Designing a minibinder against CutA1

The target was a CutA1 divalent ion tolerance family protein from Pseudomonadota: MIGDLPGDGSDIRLVYCPFADEEEARTIARTVVREQLAACANIMAPALAICHWQGELTETAEVPVLFKTALPQSKALVARIVHLHSYDEPAVLVLPVDYCPPSFRAWVMGQTLAID

The starting binder was a 70-residue miniprotein: GFEAFIADAIRRAEGHGEVLRVLRRMREIYSEIEADAAASSPSPEAADADLQVIRESWRETIDELLRALQ

The two are predicted to dock like this:
């Protein structure tokens, strides 16, 4: 039972999404942070994505980004990323955060229009 | 529509400074997102579909904020 995990964890979420290149990653990250849908975004080193697509094994270089946000903003953040993304079906994942220090939580809440 | 929903929420939050500030900021941000979607989408239907997810999510968030005031 998923609801039986220790505690509820925190009300902080990570959103993971790879982008086609660094320019797109930067543009979208700047947009969603400015819009206060995310508190910050970590643009990571390029990664190689290996996937099946249309019966073929493909390899694509992508730039992963980790966004940090408050739970109440997570769906809106995902929707905004999907809208802005160059891919028709981008891989956007919301990850739980079991714990973060109270001062960091407070900072994320203040940056994302979440009432504490 | 959604603009009327936020306007009503702001009116109902009168006297609740922190919630009121958040709602006004959400309205401001939504207007920016709406304008961007209109300018960047291939059709009005595509723009509306993208905004619908945001509208649904924020309706839930706003309803929770207003319930906390009671």
């Amino acid at each position: 039972m998923i609801g039986d995990l220790p505690g509820d964890g925190s009300d902080i979420r990570l959103v993971y999404c790879p982008f086609a290149d660094e320019e797109e990653a930067r543009t979208i990250a700047r947009t969603v942070v400015r819009e206060q849908l995310a508190a910050c975004a970590n643009i990571m080193a390029p990664a190689l994505a290996i996937c099946h697509w249309q019966g073929e094994l493909t390899e694509t270089a992508e730039v992963p980004v980790l966004f940090k946000t408050a739970l109440p903003q997570s769906k809106a953040l995902v929707a905004r990323i999907v809208h802005l993304h160059s891919y028709d079906e981008p891989a956007v994942l919301v990850l739980p955060v079991d714990y973060c220090p109270p001062s960091f939580r407070a900072w994320v809440m203040g940056q994302t229009l979440a009432i504490d | 529509g959604f603009e009327a929903f936020i306007a009503d929420a702001i009116r109902r939050a009168e006297g609740h400074g922190e919630v009121l500030r958040v709602l006004r900021r959400m309205r401001e941000i939504y207007s920016e997102i709406e304008a961007d979607a209109a300018a960047s989408s291939p059709s009005p239907e595509a723009a509306d579909a993208d905004l619908q997810v945001i509208r649904e999510s924020w309706r839930e968030t706003i309803d929770e904020l207003l319930r906390a005031l009671q």

Every structure and outcome described here was computed, and none was measured.

The first candidate, I54V, underperformed the starting design in silico. Ile54, on the binder's third helix, had rested against target Ala76, and with valine the model could not place the binder reliably. The longer side chain may be needed to reach so small a partner. The starting design remained the template, the best design so far and the basis for the next candidate.

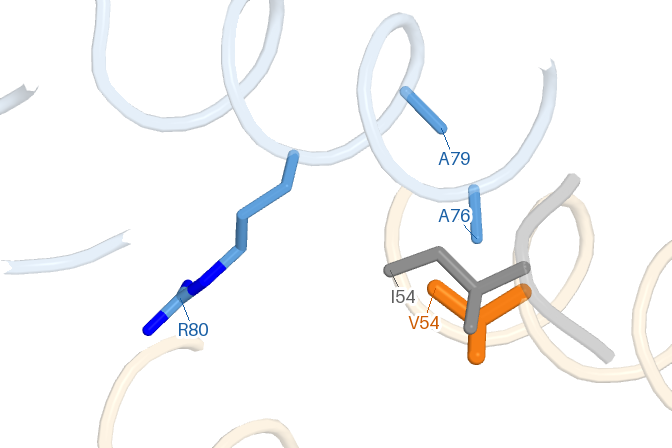
I54V overlaid on the template's pose, with the old side chain gray, the new one orange and target Ala76, Ala79 and Arg80 blue. The close-ups each come from a single predicted structure, whose polar contacts are dashed; the text follows the consensus of the predictions, so the two can differ.

D50F was predicted to bind far more tightly and became the template. On the third helix, Asp50 had contacted only target His83, forming a hydrogen bond. Phenylalanine lay across target Ala79, Arg80 and His83, suggesting that covering this surface mattered more than that bond. Binder Ser41 also took over a His83 hydrogen bond from Ser40, while binder Met26 and Ile29 gained contacts.

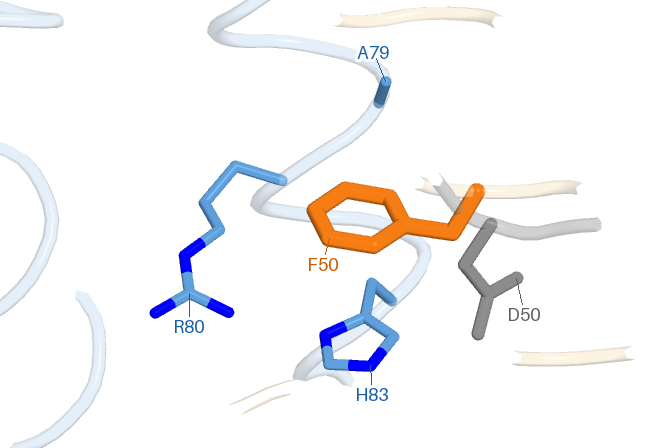
D50F beside target Ala79, Arg80 and His83.

I29V, on the second helix, outperformed the template in silico and was carried forward. Isoleucine had touched target Glu35, Gln36 and Leu113, whereas valine kept only Glu35. Meanwhile binder Trp58 traded target Leu37 for Ala76 and Leu113, so the smaller residue may have let the tryptophan settle differently.

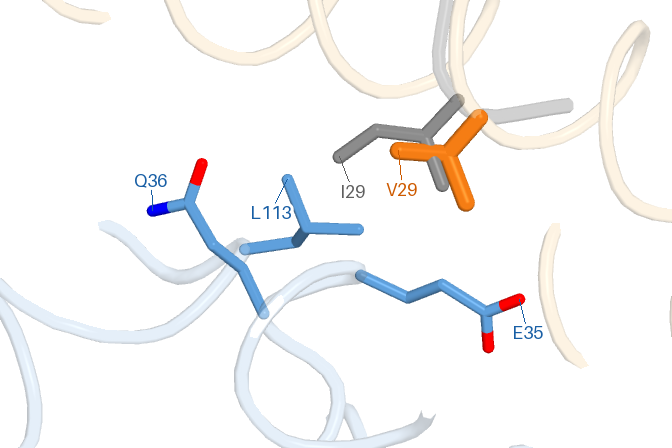
I29V with target Glu35, Gln36 and Leu113.

S40T left predicted binding about the same and was not kept. At the end of the second helix, serine and threonine both only grazed target His83.

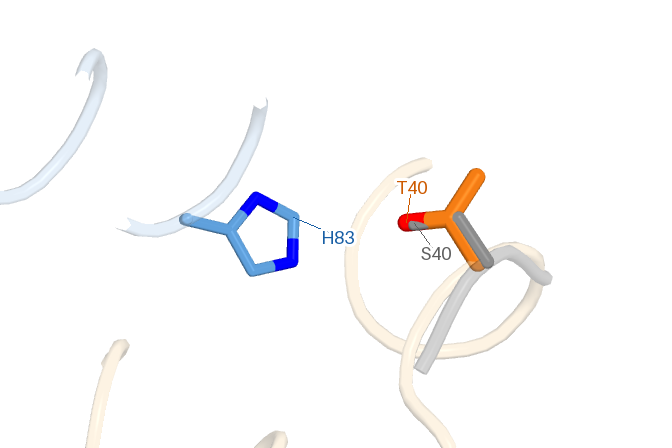
S40T next to target His83.

With F50H, the design was far less likely to bind, by the model. Phenylalanine had covered target Ala79, Arg80 and His83, but the histidine version had no dependable placement. A ring alone was apparently insufficient, perhaps because histidine is too polar for this patch. Phe50 stayed.

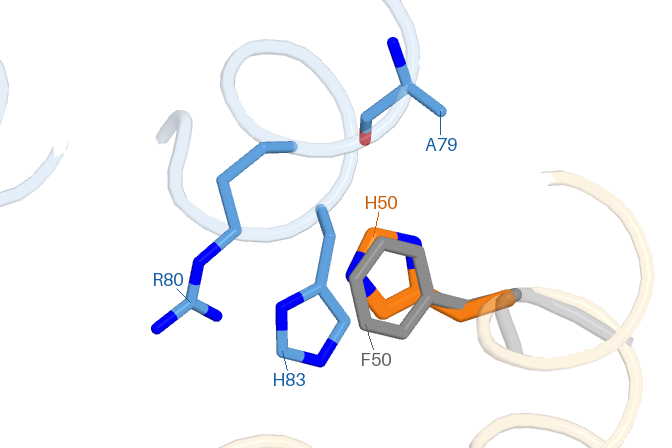
F50H overlaid on the template's pose near target Ala79, Arg80 and His83.

W58H made predicted binding much weaker. Trp58, on the third helix, had hydrogen-bonded to target Gln73 and nestled against Gln73, Ala76 and Leu113. Histidine merely brushed Leu37 and Gln73, probably being too small to fill the space. The hydrogen bond to target Pro72's backbone moved from binder Thr61 to Ser57, and binder Ser40 gained one to target His83, without making up the loss.

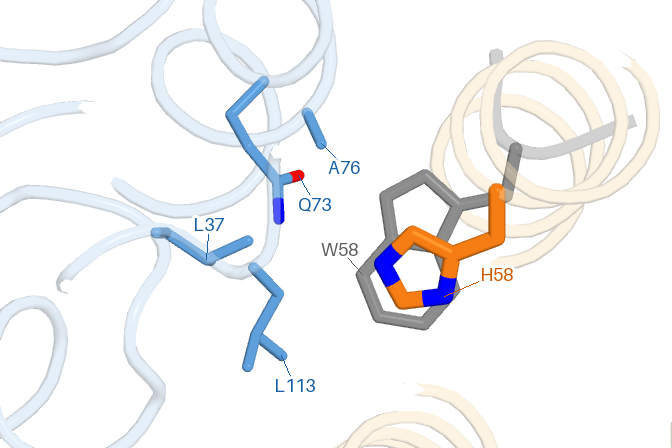
W58H among target Leu37, Gln73, Ala76 and Leu113.

E32N+S40T+L65M was predicted to bind more tightly, and all three replacements entered the template. On the second helix, Asn32 gave up glutamate's salt bridge to target Arg34, and Thr40 hydrogen-bonded to target His83. On the third, Met65 leaned on target Ile115 as leucine had. S40T alone had made little difference, and the gain cannot be assigned to any one replacement.

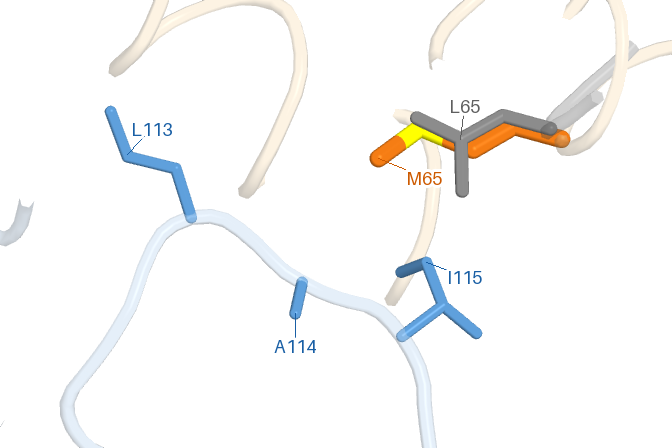
L65M near target Leu113, Ala114 and Ile115.

I33P underperformed badly in silico. Ile33 had sat against target Glu35 and Arg80, and with proline no convincing complex emerged. Proline lacks the backbone hydrogen that helices rely on, so it may have distorted the second helix as well as removing those contacts.

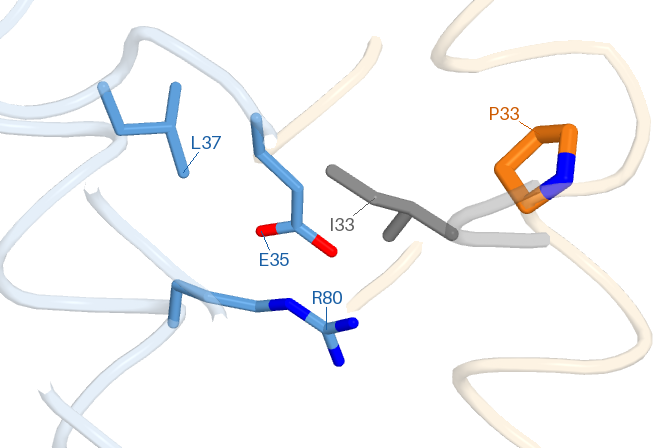
I33P overlaid on the template's pose by target Glu35, Leu37 and Arg80.

Predicted binding was far weaker with E18L. On the second helix, Glu18 had hardly reached target Ile115, while leucine made fuller contact, and binder Trp58 lost its packing against target Gln73. These small shifts do not readily explain so large a drop.

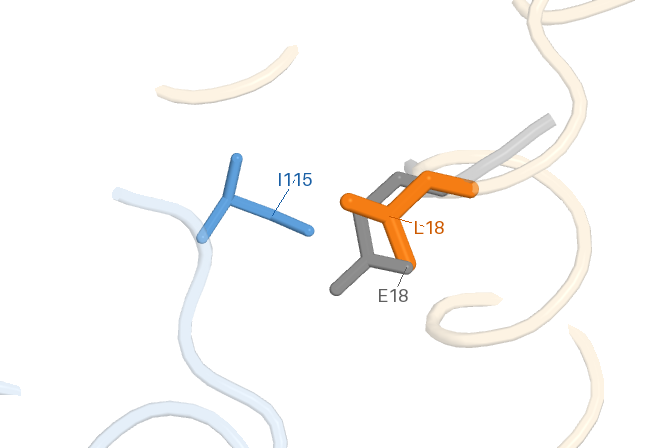
E18L beside target Ile115.

I33E was far less likely to bind, by the model, which found no trustworthy position for the binder. Isoleucine had bridged target Glu35 and Arg80, plausibly along the carbon portions of their side chains. Glutamate could in principle pair with the arginine, but it would offer less nonpolar surface and might repel Glu35.

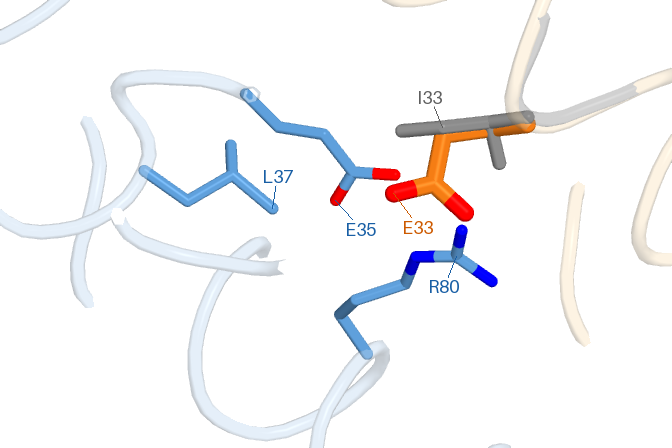
I33E overlaid on the template's pose with target Glu35, Leu37 and Arg80.

V53D performed about as well as the template in silico and was not adopted. Valine, on the third helix, had rested on target Ala79, which aspartate only skimmed. That contact seems to have contributed little.

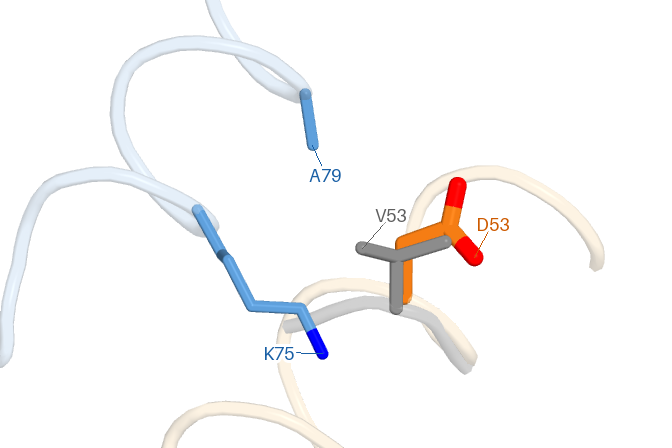
V53D near target Lys75 and Ala79.

With V19I, predicted binding was essentially unchanged, so valine stayed. Both side chains reached from the second helix to target Ile115, and the extra carbon brought no evident benefit. Binder Thr40 lost its hydrogen bond to target His83.

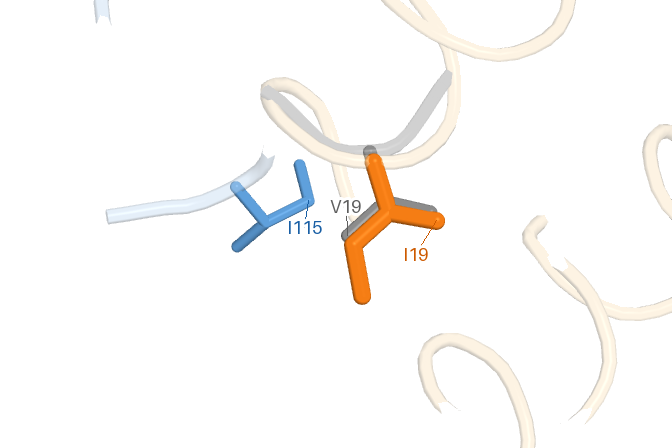
V19I against target Ile115.

D36Q+W58F+M65E was predicted to bind far more weakly. In the template, Asp36 on the second helix had formed a salt bridge with target Arg80, Trp58 had spanned target Leu37, Gln73, Ala76 and Leu113, and Met65 had met target Ile115. The candidate could not be placed with confidence. Losing the salt bridge, losing tryptophan's bulk and hydrogen bond, or putting a charge beside Ile115 could each have contributed.

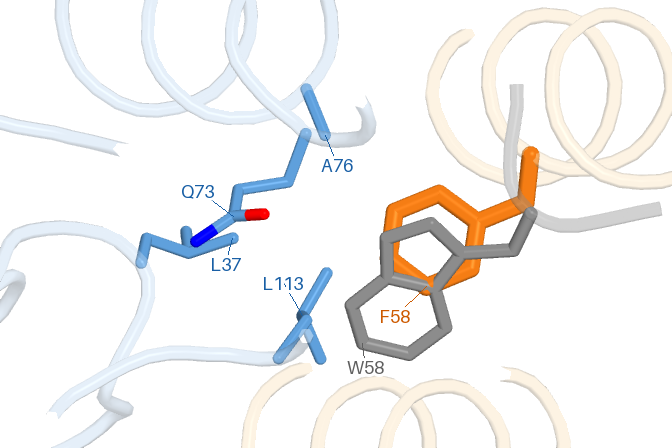
W58F among target Leu37, Gln73, Ala76 and Leu113.

E18D+F50I+I54R underperformed by a wide margin in silico. Glu18 had only brushed target Ile115, but Phe50 and Ile54 had together covered target Ala76, Ala79, Arg80 and His83. No reliable arrangement was found for the candidate. A long, charged arginine facing Ala76 is a plausible culprit, though the three replacements cannot be separated.

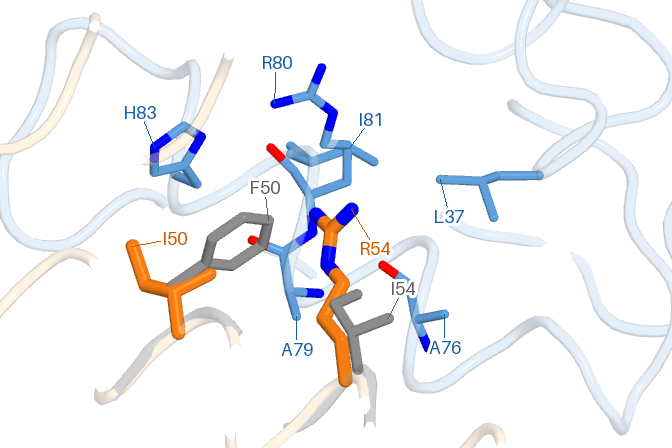
F50I+I54R overlaid on the template's pose with target Leu37, Ala76, Ala79, Arg80, Ile81 and His83.

M26F weakened predicted binding. This second-helix position touched target Leu113 with either residue, but three other binder residues lost packing contacts with the target: Val19 with Ile115, Val22 with Leu113 and Trp58 with Gln73. The rigid ring may have propped the surfaces apart where flexible methionine had fitted.

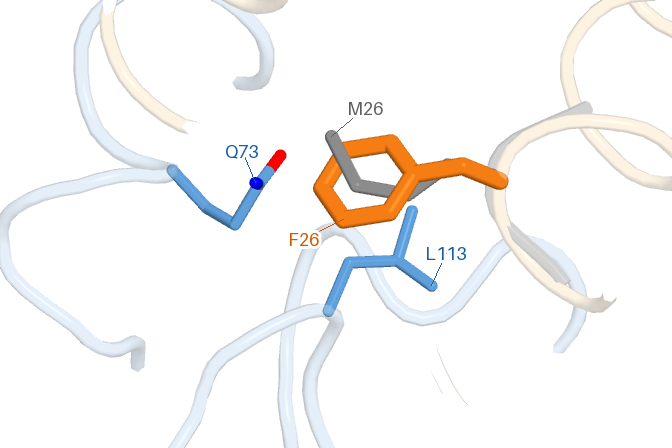
M26F with target Gln73 and Leu113.

T40R was about as likely to bind as the template, by the model, and threonine was retained. Arginine exchanged the hydrogen bond to target His83 for packing along His83 and Leu84, and binder Thr61 gained packing against target Pro72. Position 40 appeared tolerant of quite different side chains.

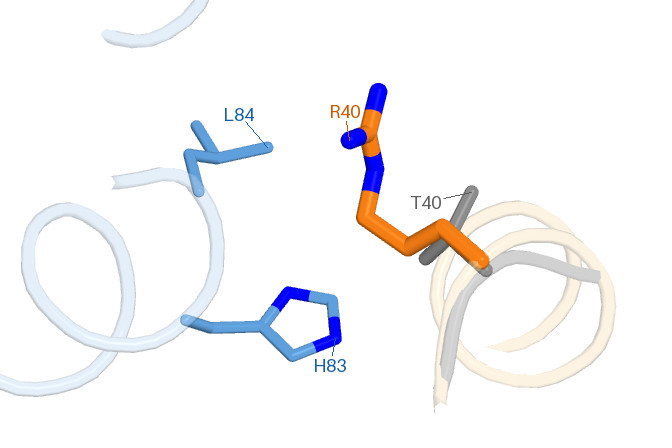
T40R alongside target His83 and Leu84.

F50L roughly matched the template in silico and was not carried forward. Leucine covered target Ala79, Arg80 and His83 as phenylalanine had, although binder Thr40 and Thr61 lost their hydrogen bonds to the target. Taken with the aspartate and histidine results, this suggested that nonpolar bulk mattered more here than aromaticity.

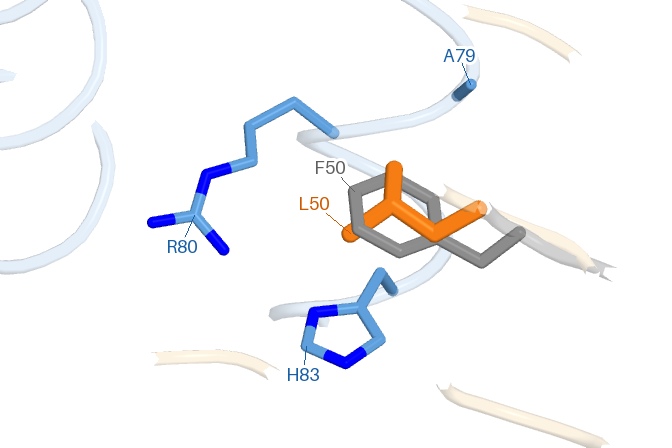
F50L beside target Ala79, Arg80 and His83.

The best design overall carried I29V+E32N+S40T+D50F+L65M. It had a confidently modelled interface and was predicted to bind far more tightly than the start. Its sequence was: GFEAFIADAIRRAEGHGEVLRVLRRMREVYSNIEADAAATSPSPEAADAFLQVIRESWRETIDEMLRALQ

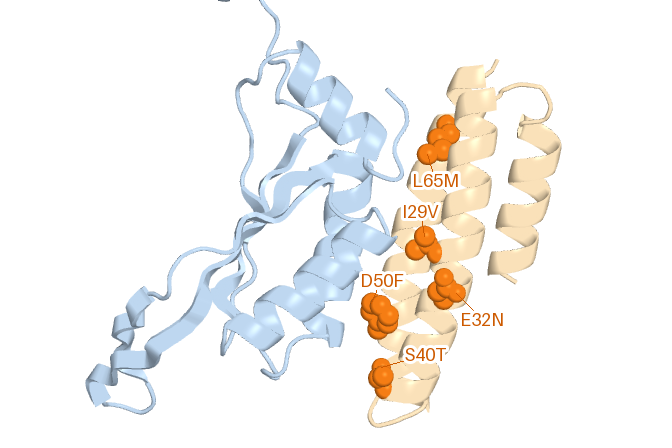
The final complex, with the target pale blue, the binder pale orange and side chains that differ from the start as orange spheres.

Against this target, the predictions favored a largely nonpolar face built from two helices. On the binder's third helix, that meant phenylalanine or leucine at position 50 over target Ala79, Arg80 and His83, isoleucine at 54 against Ala76, and tryptophan at 58 among Leu37, Gln73, Ala76 and Leu113. On the second helix, it meant isoleucine at 33 between target Glu35 and Arg80, a compact valine at 29 and a flexible methionine at 26. Binder Val19, Val22 and Met65 gathered around target Ile115. Binder Arg25, Asp36, Ser41 and Thr61 added polar contacts, though none was tested alone.

The predictions tolerated the single replacements tried at binder positions 19, 40 and 53. They disfavored polar residues at 50, proline or glutamate at 33, a smaller side chain at 54 or 58, phenylalanine at 26 and leucine at 18.